Designing a minibinder against a Cro/C1-type helix-turn-helix protein

How do you grip a surface where oily side chains lie among charged ones? Covering hydrocarbon releases ordered water, but covering a charge or a backbone carbonyl takes away water that a polar partner should replace. This is the problem posed by our site, on a Cro/C1-type helix-turn-helix DNA-binding protein from Bacteroidota.

The target sequence: MFLANTVSKMKDIEEIEPTNIAKALGINHSRYIAKLNNPEEFKFKHIQGLANLLNIDIQIIIDVIKKELAQVKKKAR

The starting binder, a minibinder of 82 residues: MKYTEEEILKALDRADEAAAELFKRRKGGEKEEDEEYIEIISEFKEALEIIENAAKDNGLSEEKKQYFKHALEYAKVRVENQ

Co-folded model of the target and the binder:
């Protein structure tokens, strides 16, 4: 429940969930960290797996990514 | 059912790959008039049409329709928010 209000960027997940998510998703740790910093690089299957691991609705993750990408667009202007 | 489940899953993979490639190329300064860029957009649109039909196909379980609905939304988020 706190993820939507606590997480404003995908990389914040590292501070909230200390589980080895990269291993669970079958992704190299370095690649996983890169995707947290560039969330548009996550494939849909990866964000579905992430939602399952965190036991949350995938819509929450989609919303976080959408907000993050929208903020980047406004800032870069 | 307009498309088989196999066709829909393949369309999901194509849309996912196309969206990722479009974003990577924009980040690298790729121009929208480039032939490869235009081809990827066309492939993305074709895949999205299949996924959109799947998201409302009563021949699929509600769980599968919801899965494809989320996939469609995510693909749009990646491309529309360039």
């Amino acid at each position: 429940m706190f993820l939507a209000n606590t997480v404003s960027k995908m990389k914040d997940i590292e501070e909230i969930e200390p589980t080895n998510i990269a291993k669970a998703l079958g992704i190299n740790h370095s690649r996983y960290i890169a995707k947290l910093n560039n969330p548009e690089e996550f494939k849909f299957k990866h964000i579905q797996g992430l939602a399952n691991l965190l036991n949350i609705d995938i819509q929450i993750i989609i919303d976080v990514i959408k907000k993050e990408l929208a903020q980047v667009k406004k800032k870069a202007r | 059912m307009k498309y088989t489940e196999e066709e829909i899953l393949k369309a999901l993979d194509r849309a996912d790959e196309a969206a990722a490639e479009l974003f990577k190329r924009r980040k690298g300064g790729e121009k929208e008039e480039d032939e490869e860029y235009i081809e990827i957009i066309s492939e993305f649109k074709e895949a999205l049409e299949i996924i959109e039909n799947a998201a409302k196909d009563n021949g699929l379980s509600e769980e599968k329709k919801q899965y494809f609905k989320h996939a469609l939304e995510y693909a749009k988020v990646r491309v529309e928010n360039q």

Every structure and binding outcome here is a computational prediction, and none comes from an assay.

The binder meets the target with its first and third helices. The site offers hydrophobic F42, F44, I47, I62, I65 and L69, along with acidic E40 and E41 and basic K43, K66 and K73. A script chooses the swaps, and each candidate is built on the best design so far, the incumbent, and compared with it.

Are E to D at position 32, V to I at position 77 and Q to N at position 82 enhancing, neutral or detrimental for affinity? Prediction: neutral. On the binder's third helix, I77 meets target K66 just as valine does. Loop position 32 stays out of contact, N82 gives up a faint touch on target K73, and binder Y74 slips off target I62. The starting design remains the incumbent.

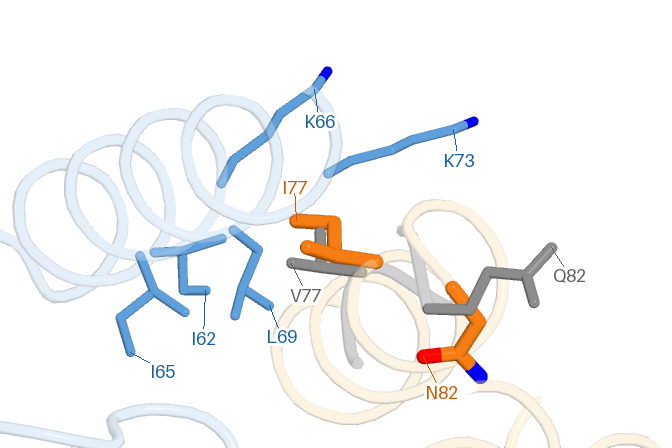
V to I at position 77 and Q to N at position 82 near target I65, K66 and K73, with old side chains gray, new ones orange and target residues blue. The close-ups each come from a single predicted structure, whose polar contacts are dashed; only those that persist from model to model count as bonds in the text.

What do K to R at position 24 and K to F at position 31 do to the interaction? Prediction: they tighten it. On the first helix, R24 forms a salt bridge with target E41, where lysine has no steady partner. Binder K27 also pairs with target E40, and F23 reaches target L69 and V72, although binder R78 loses a backbone hydrogen bond. Loop residue F31 makes no lasting contact, so the charge pairing is a plausible cause, but neither swap is tested alone. Both carry forward.

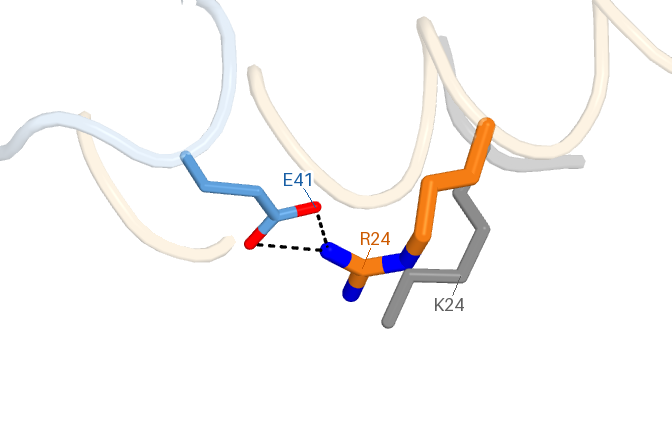
K to R at position 24 beside target E41, with the old binder laid onto the new pose.

Are F to I at position 23 and R to L at position 24 favourable or unfavourable for binding? Prediction: neither. The smaller I23 keeps target E40 but loses L69 and V72, and leucine cannot pair with target E41. Binder K27 takes up E41 instead, and R78 regains its bond to the target's E40 backbone, which may offset the losses. The incumbent stays.

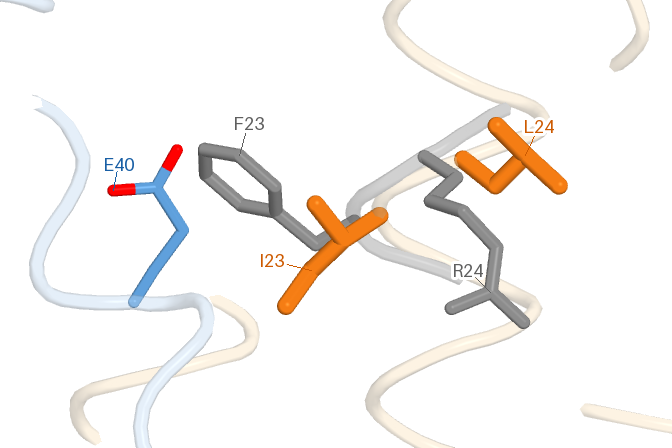
F to I at position 23 and R to L at position 24 near target E40, with the old binder laid onto the new pose.

Do K to S at position 64 and N to D at position 81 improve recognition of the target? Prediction: yes, recognition improves. Position 64, on the third helix, is out of contact before and after, and loop residue D81 loses asparagine's glancing contacts with target L69, A70 and K73. The contacts do not explain this gain. A more negative binder might suit the target's lysine-rich tail, but that is conjecture. This candidate becomes the incumbent.

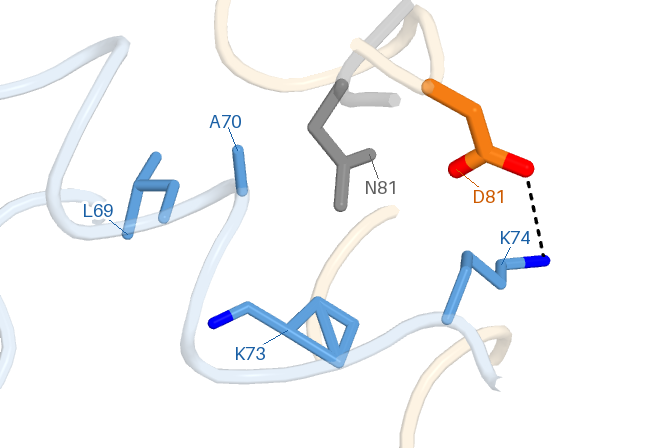
N to D at position 81, with target L69, A70, K73 and K74.

How should we classify E to K at position 73 with Y to M at position 74? Prediction: detrimental to affinity. Binder Y74 lies against target F42, F44, I47, I62 and I65 and hydrogen-bonds to the backbone of P39 and F42. Flexible methionine keeps most of that packing but loses F42 and the hydrogen bonds. The binder's new lysine keeps the bond to target Q59 and removes a like-charge approach to D63, so suspicion falls on the lost tyrosine, without proof. Both swaps are dropped.

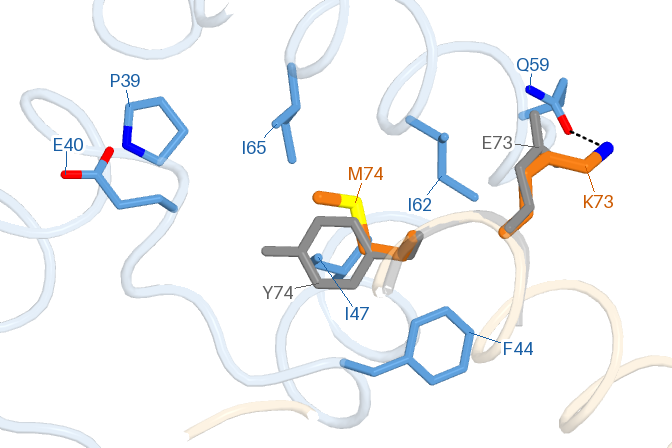
E to K at position 73 and Y to M at position 74, with target P39, F44, I47, Q59, I62 and I65.

What happens to the interaction with E to K at position 49 and Y to F at position 74? Prediction: nothing notable; it holds. Phenylalanine loses the backbone hydrogen bonds and target I62, yet its ring stays against F42, F44, I47 and I65. Beside the methionine result, this suggests the ring matters more than the hydroxyl. K49, on the second helix, finds no partner, while binder D81 gains a salt bridge with target R77. The incumbent stands.

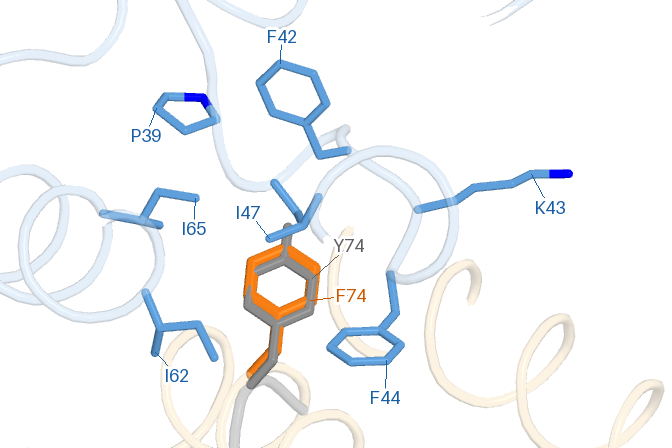
Y to F at position 74 among target P39, F42, F44, I47 and I65.

Is Y to F at position 74 with V to I at position 77 favourable for binding? Prediction: it looks neutral. F74 again keeps most of the ring packing without the hydrogen bonds. The longer I77 adds target I65 to its contact with K66, and its backbone bonds to target K73. Gains and losses may cancel, and neither swap is kept.

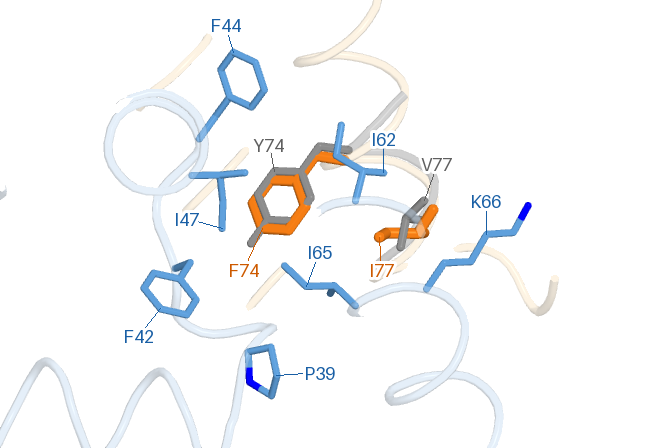
Y to F at position 74 and V to I at position 77, with target F42, F44, I65 and K66.

Is the target recognised better after Y to G at position 37 and V to I at position 77? Prediction: no, recognition is unaffected. Position 37, on the second helix, has no steady contact with either residue. I77 again reaches target I65, while binder Y74 loses target I62, so packing may simply be redistributed. We keep the incumbent.

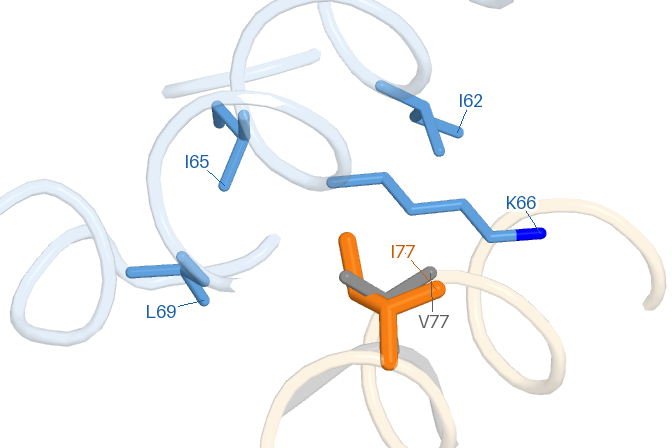
V to I at position 77, with target I62, I65, K66 and L69.

Which class fits E to Q at position 21, R to V at position 26 and V to I at position 77? Prediction: enhancing for affinity. V26, on the first helix, settles against target K73, where arginine makes no steady contact; a nonpolar group can cover a lysine's hydrocarbon stem without repelling its tip. I77 meets target I65, K66 and K73, binder R78 gains target L69, and Q21 has no partner. Since earlier candidates with I77 are neutral, V26 is an appealing explanation, though it is not isolated. All three swaps join the incumbent.

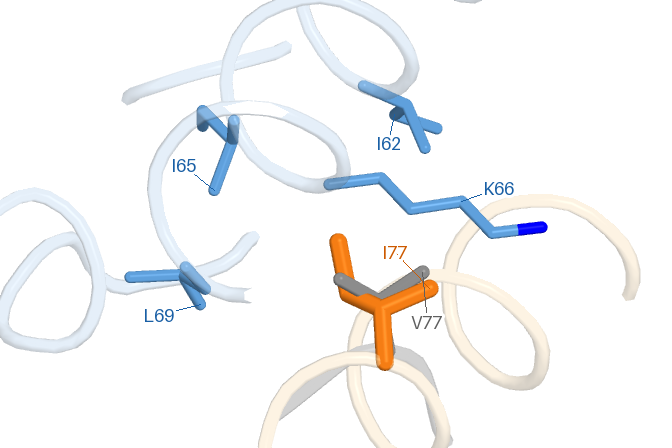
V to I at position 77 beside target I62, I65, K66 and L69.

How does the interaction respond to A to K at position 20 and Y to F at position 74? Prediction: it holds. On the first helix, alanine only grazes target E40 and E41. Lysine lies along E41 and bonds to its backbone, but also approaches the like charge of target K35. F74 keeps tyrosine's packing and loses its hydrogen bonds. Neither swap carries forward.

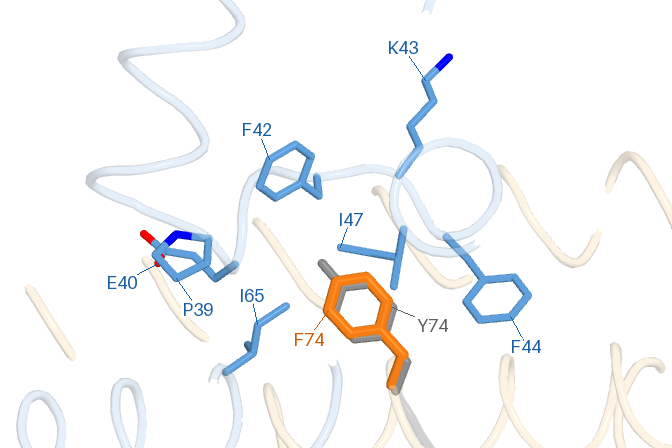
Y to F at position 74, with target P39, F42, F44, I47 and I65.

Do L to V at position 12 and Y to F at position 74 favour or disfavour binding? Prediction: neither. V12, on the first helix, touches target F44, which the incumbent's leucine does not steadily do. F74 keeps the same hydrophobic neighbours, again suggesting that the hydroxyl is dispensable. The incumbent remains.

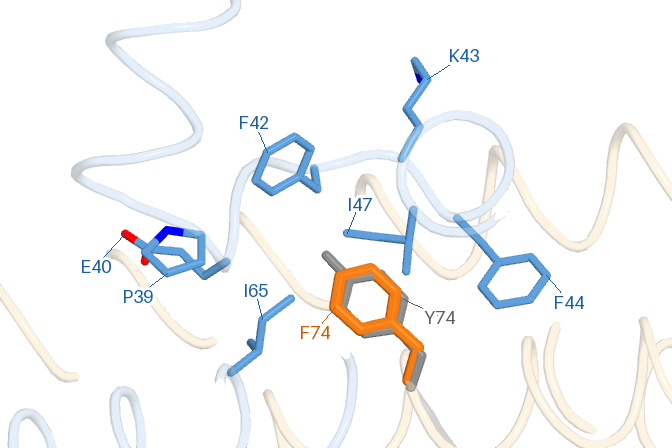
Y to F at position 74 beside target F42, F44, I47 and I65.

Do D to Y at position 16, A to H at position 20 and F to Y at position 23 improve recognition? Prediction: no, it worsens greatly, and the model cannot place the binder reliably. In the incumbent, D16 rests against target K43 and bonds to the F44 backbone, while F23 fits among target E40, L69, V72 and K73. All three swaps add bulk to this face of the first helix, so crowding is plausible, but we cannot single out a culprit. The candidate is discarded.

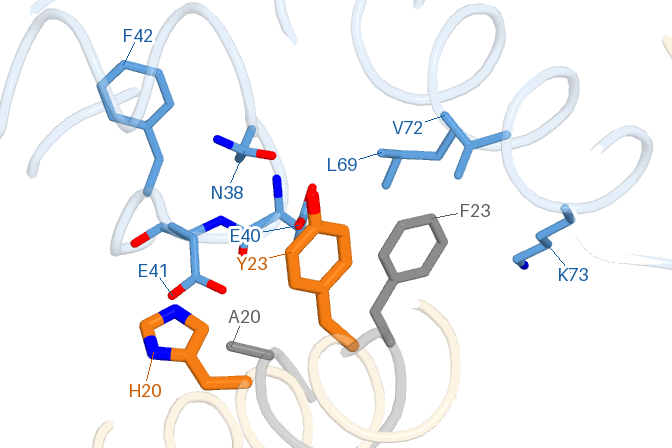
A to H at position 20 and F to Y at position 23, laid onto the earlier pose near target E40, E41, L69 and V72.

Are E to D at position 17 and A to K at position 20 enhancing, neutral or detrimental? Prediction: neutral for affinity. Neither acid at binder position 17 holds a target partner. K20 again lies along target E41 and near K35, so repulsion may offset the added contact. The incumbent is unchanged.

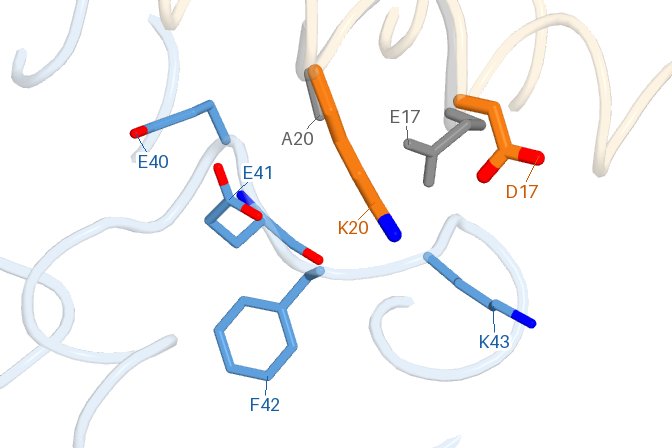
E to D at position 17 and A to K at position 20, with target E40, E41, F42 and K43.

What do K to Y at position 27, E to G at position 73 and I to Q at position 77 do to the interaction? Prediction: they loosen it severely, leaving no trustworthy bound structure. The incumbent's K27 pairs with target E40, bonds to N38 and touches V72; its E73 bonds to target Q59; its I77 covers target I65 and K66. Tyrosine removes a charge, glycine removes a side chain and tends to weaken helices, and glutamine puts a polar group against hydrocarbon. Any of these could contribute, and none is kept.

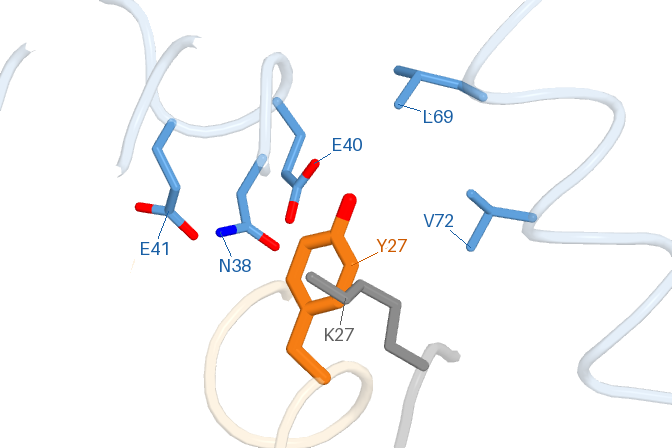
K to Y at position 27, laid onto the earlier pose near target N38, E40 and V72.

Is R to L at position 14 with A to K at position 20 favourable or unfavourable for binding? Prediction: neither. Position 14, on the first helix, stays clear of the target, and K20 repeats its mix of contact with target E41 and proximity to K35. The incumbent holds its place.

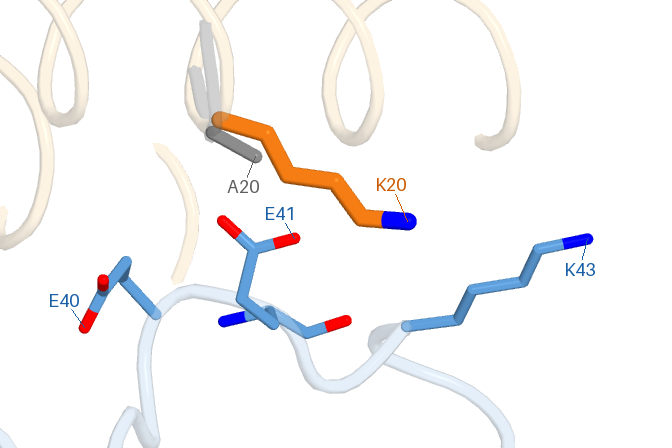
A to K at position 20, with target E40, E41 and K43.

Does recognition improve with L to V at position 12, A to K at position 20 and I to R at position 38? Prediction: no, it is unaffected. V12 touches target F44, and R38, on the second helix, has no partner. K20 meets target E41 without approaching K35, so that repulsion alone seems unlikely to explain why lysine brings no gain. These swaps are left behind.

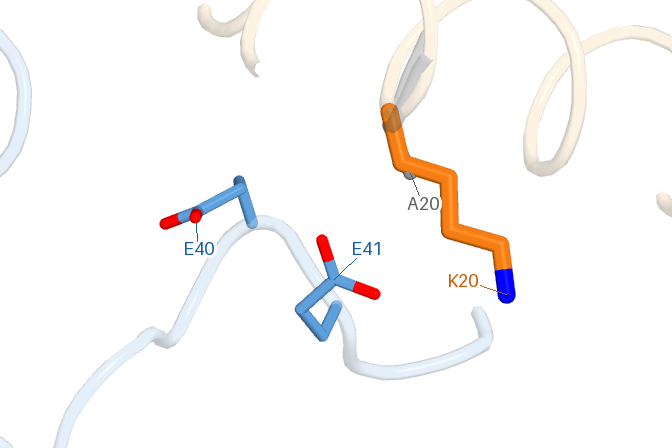
A to K at position 20 beside target E40 and E41.

The best design overall is therefore the incumbent carrying Q21, R24, V26, F31, S64, I77 and D81. It is predicted to bind far better than the start, with a confidently modelled interface.

Its sequence: MKYTEEEILKALDRADEAAAQLFRRVKGGEFEEDEEYIEIISEFKEALEIIENAAKDNGLSEESKQYFKHALEYAKIRVEDQ

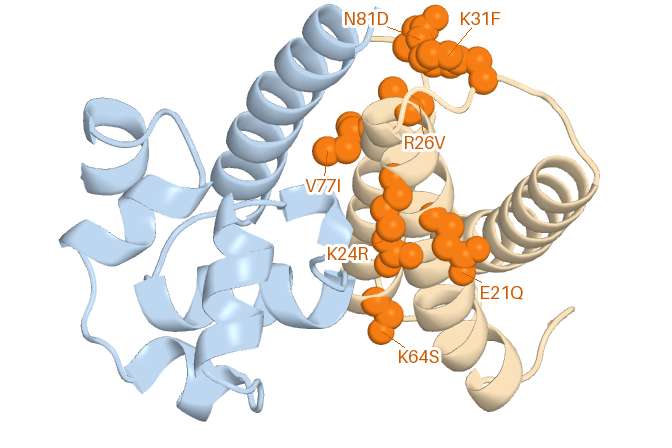
The final complex, with the target pale blue, the binder pale orange and side chains that differ from the start as orange spheres.

What, then, does this target want? The predictions favour an aromatic ring at binder position 74, tyrosine or phenylalanine, against target F42, F44, I47 and I65. Binder Y67, H70 and A71 also cover target F44, though they are never varied. Position 77 suits valine or isoleucine near target K66, and binder E73 and D16 supply hydrogen bonds to target Q59 and the F44 backbone.

Along the first helix, the predictions favour positive side chains at positions 24 and 27 facing target E41 and E40, although the R24 bridge appears replaceable, with hydrophobic residues at 23 and 26 toward the target's last helix. They argue against adding bulk at 16, 20 and 23 together, against stripping the charge from 27, the side chain from 73 and the hydrophobicity from 77 at once, and against methionine at 74 combined with lysine at 73.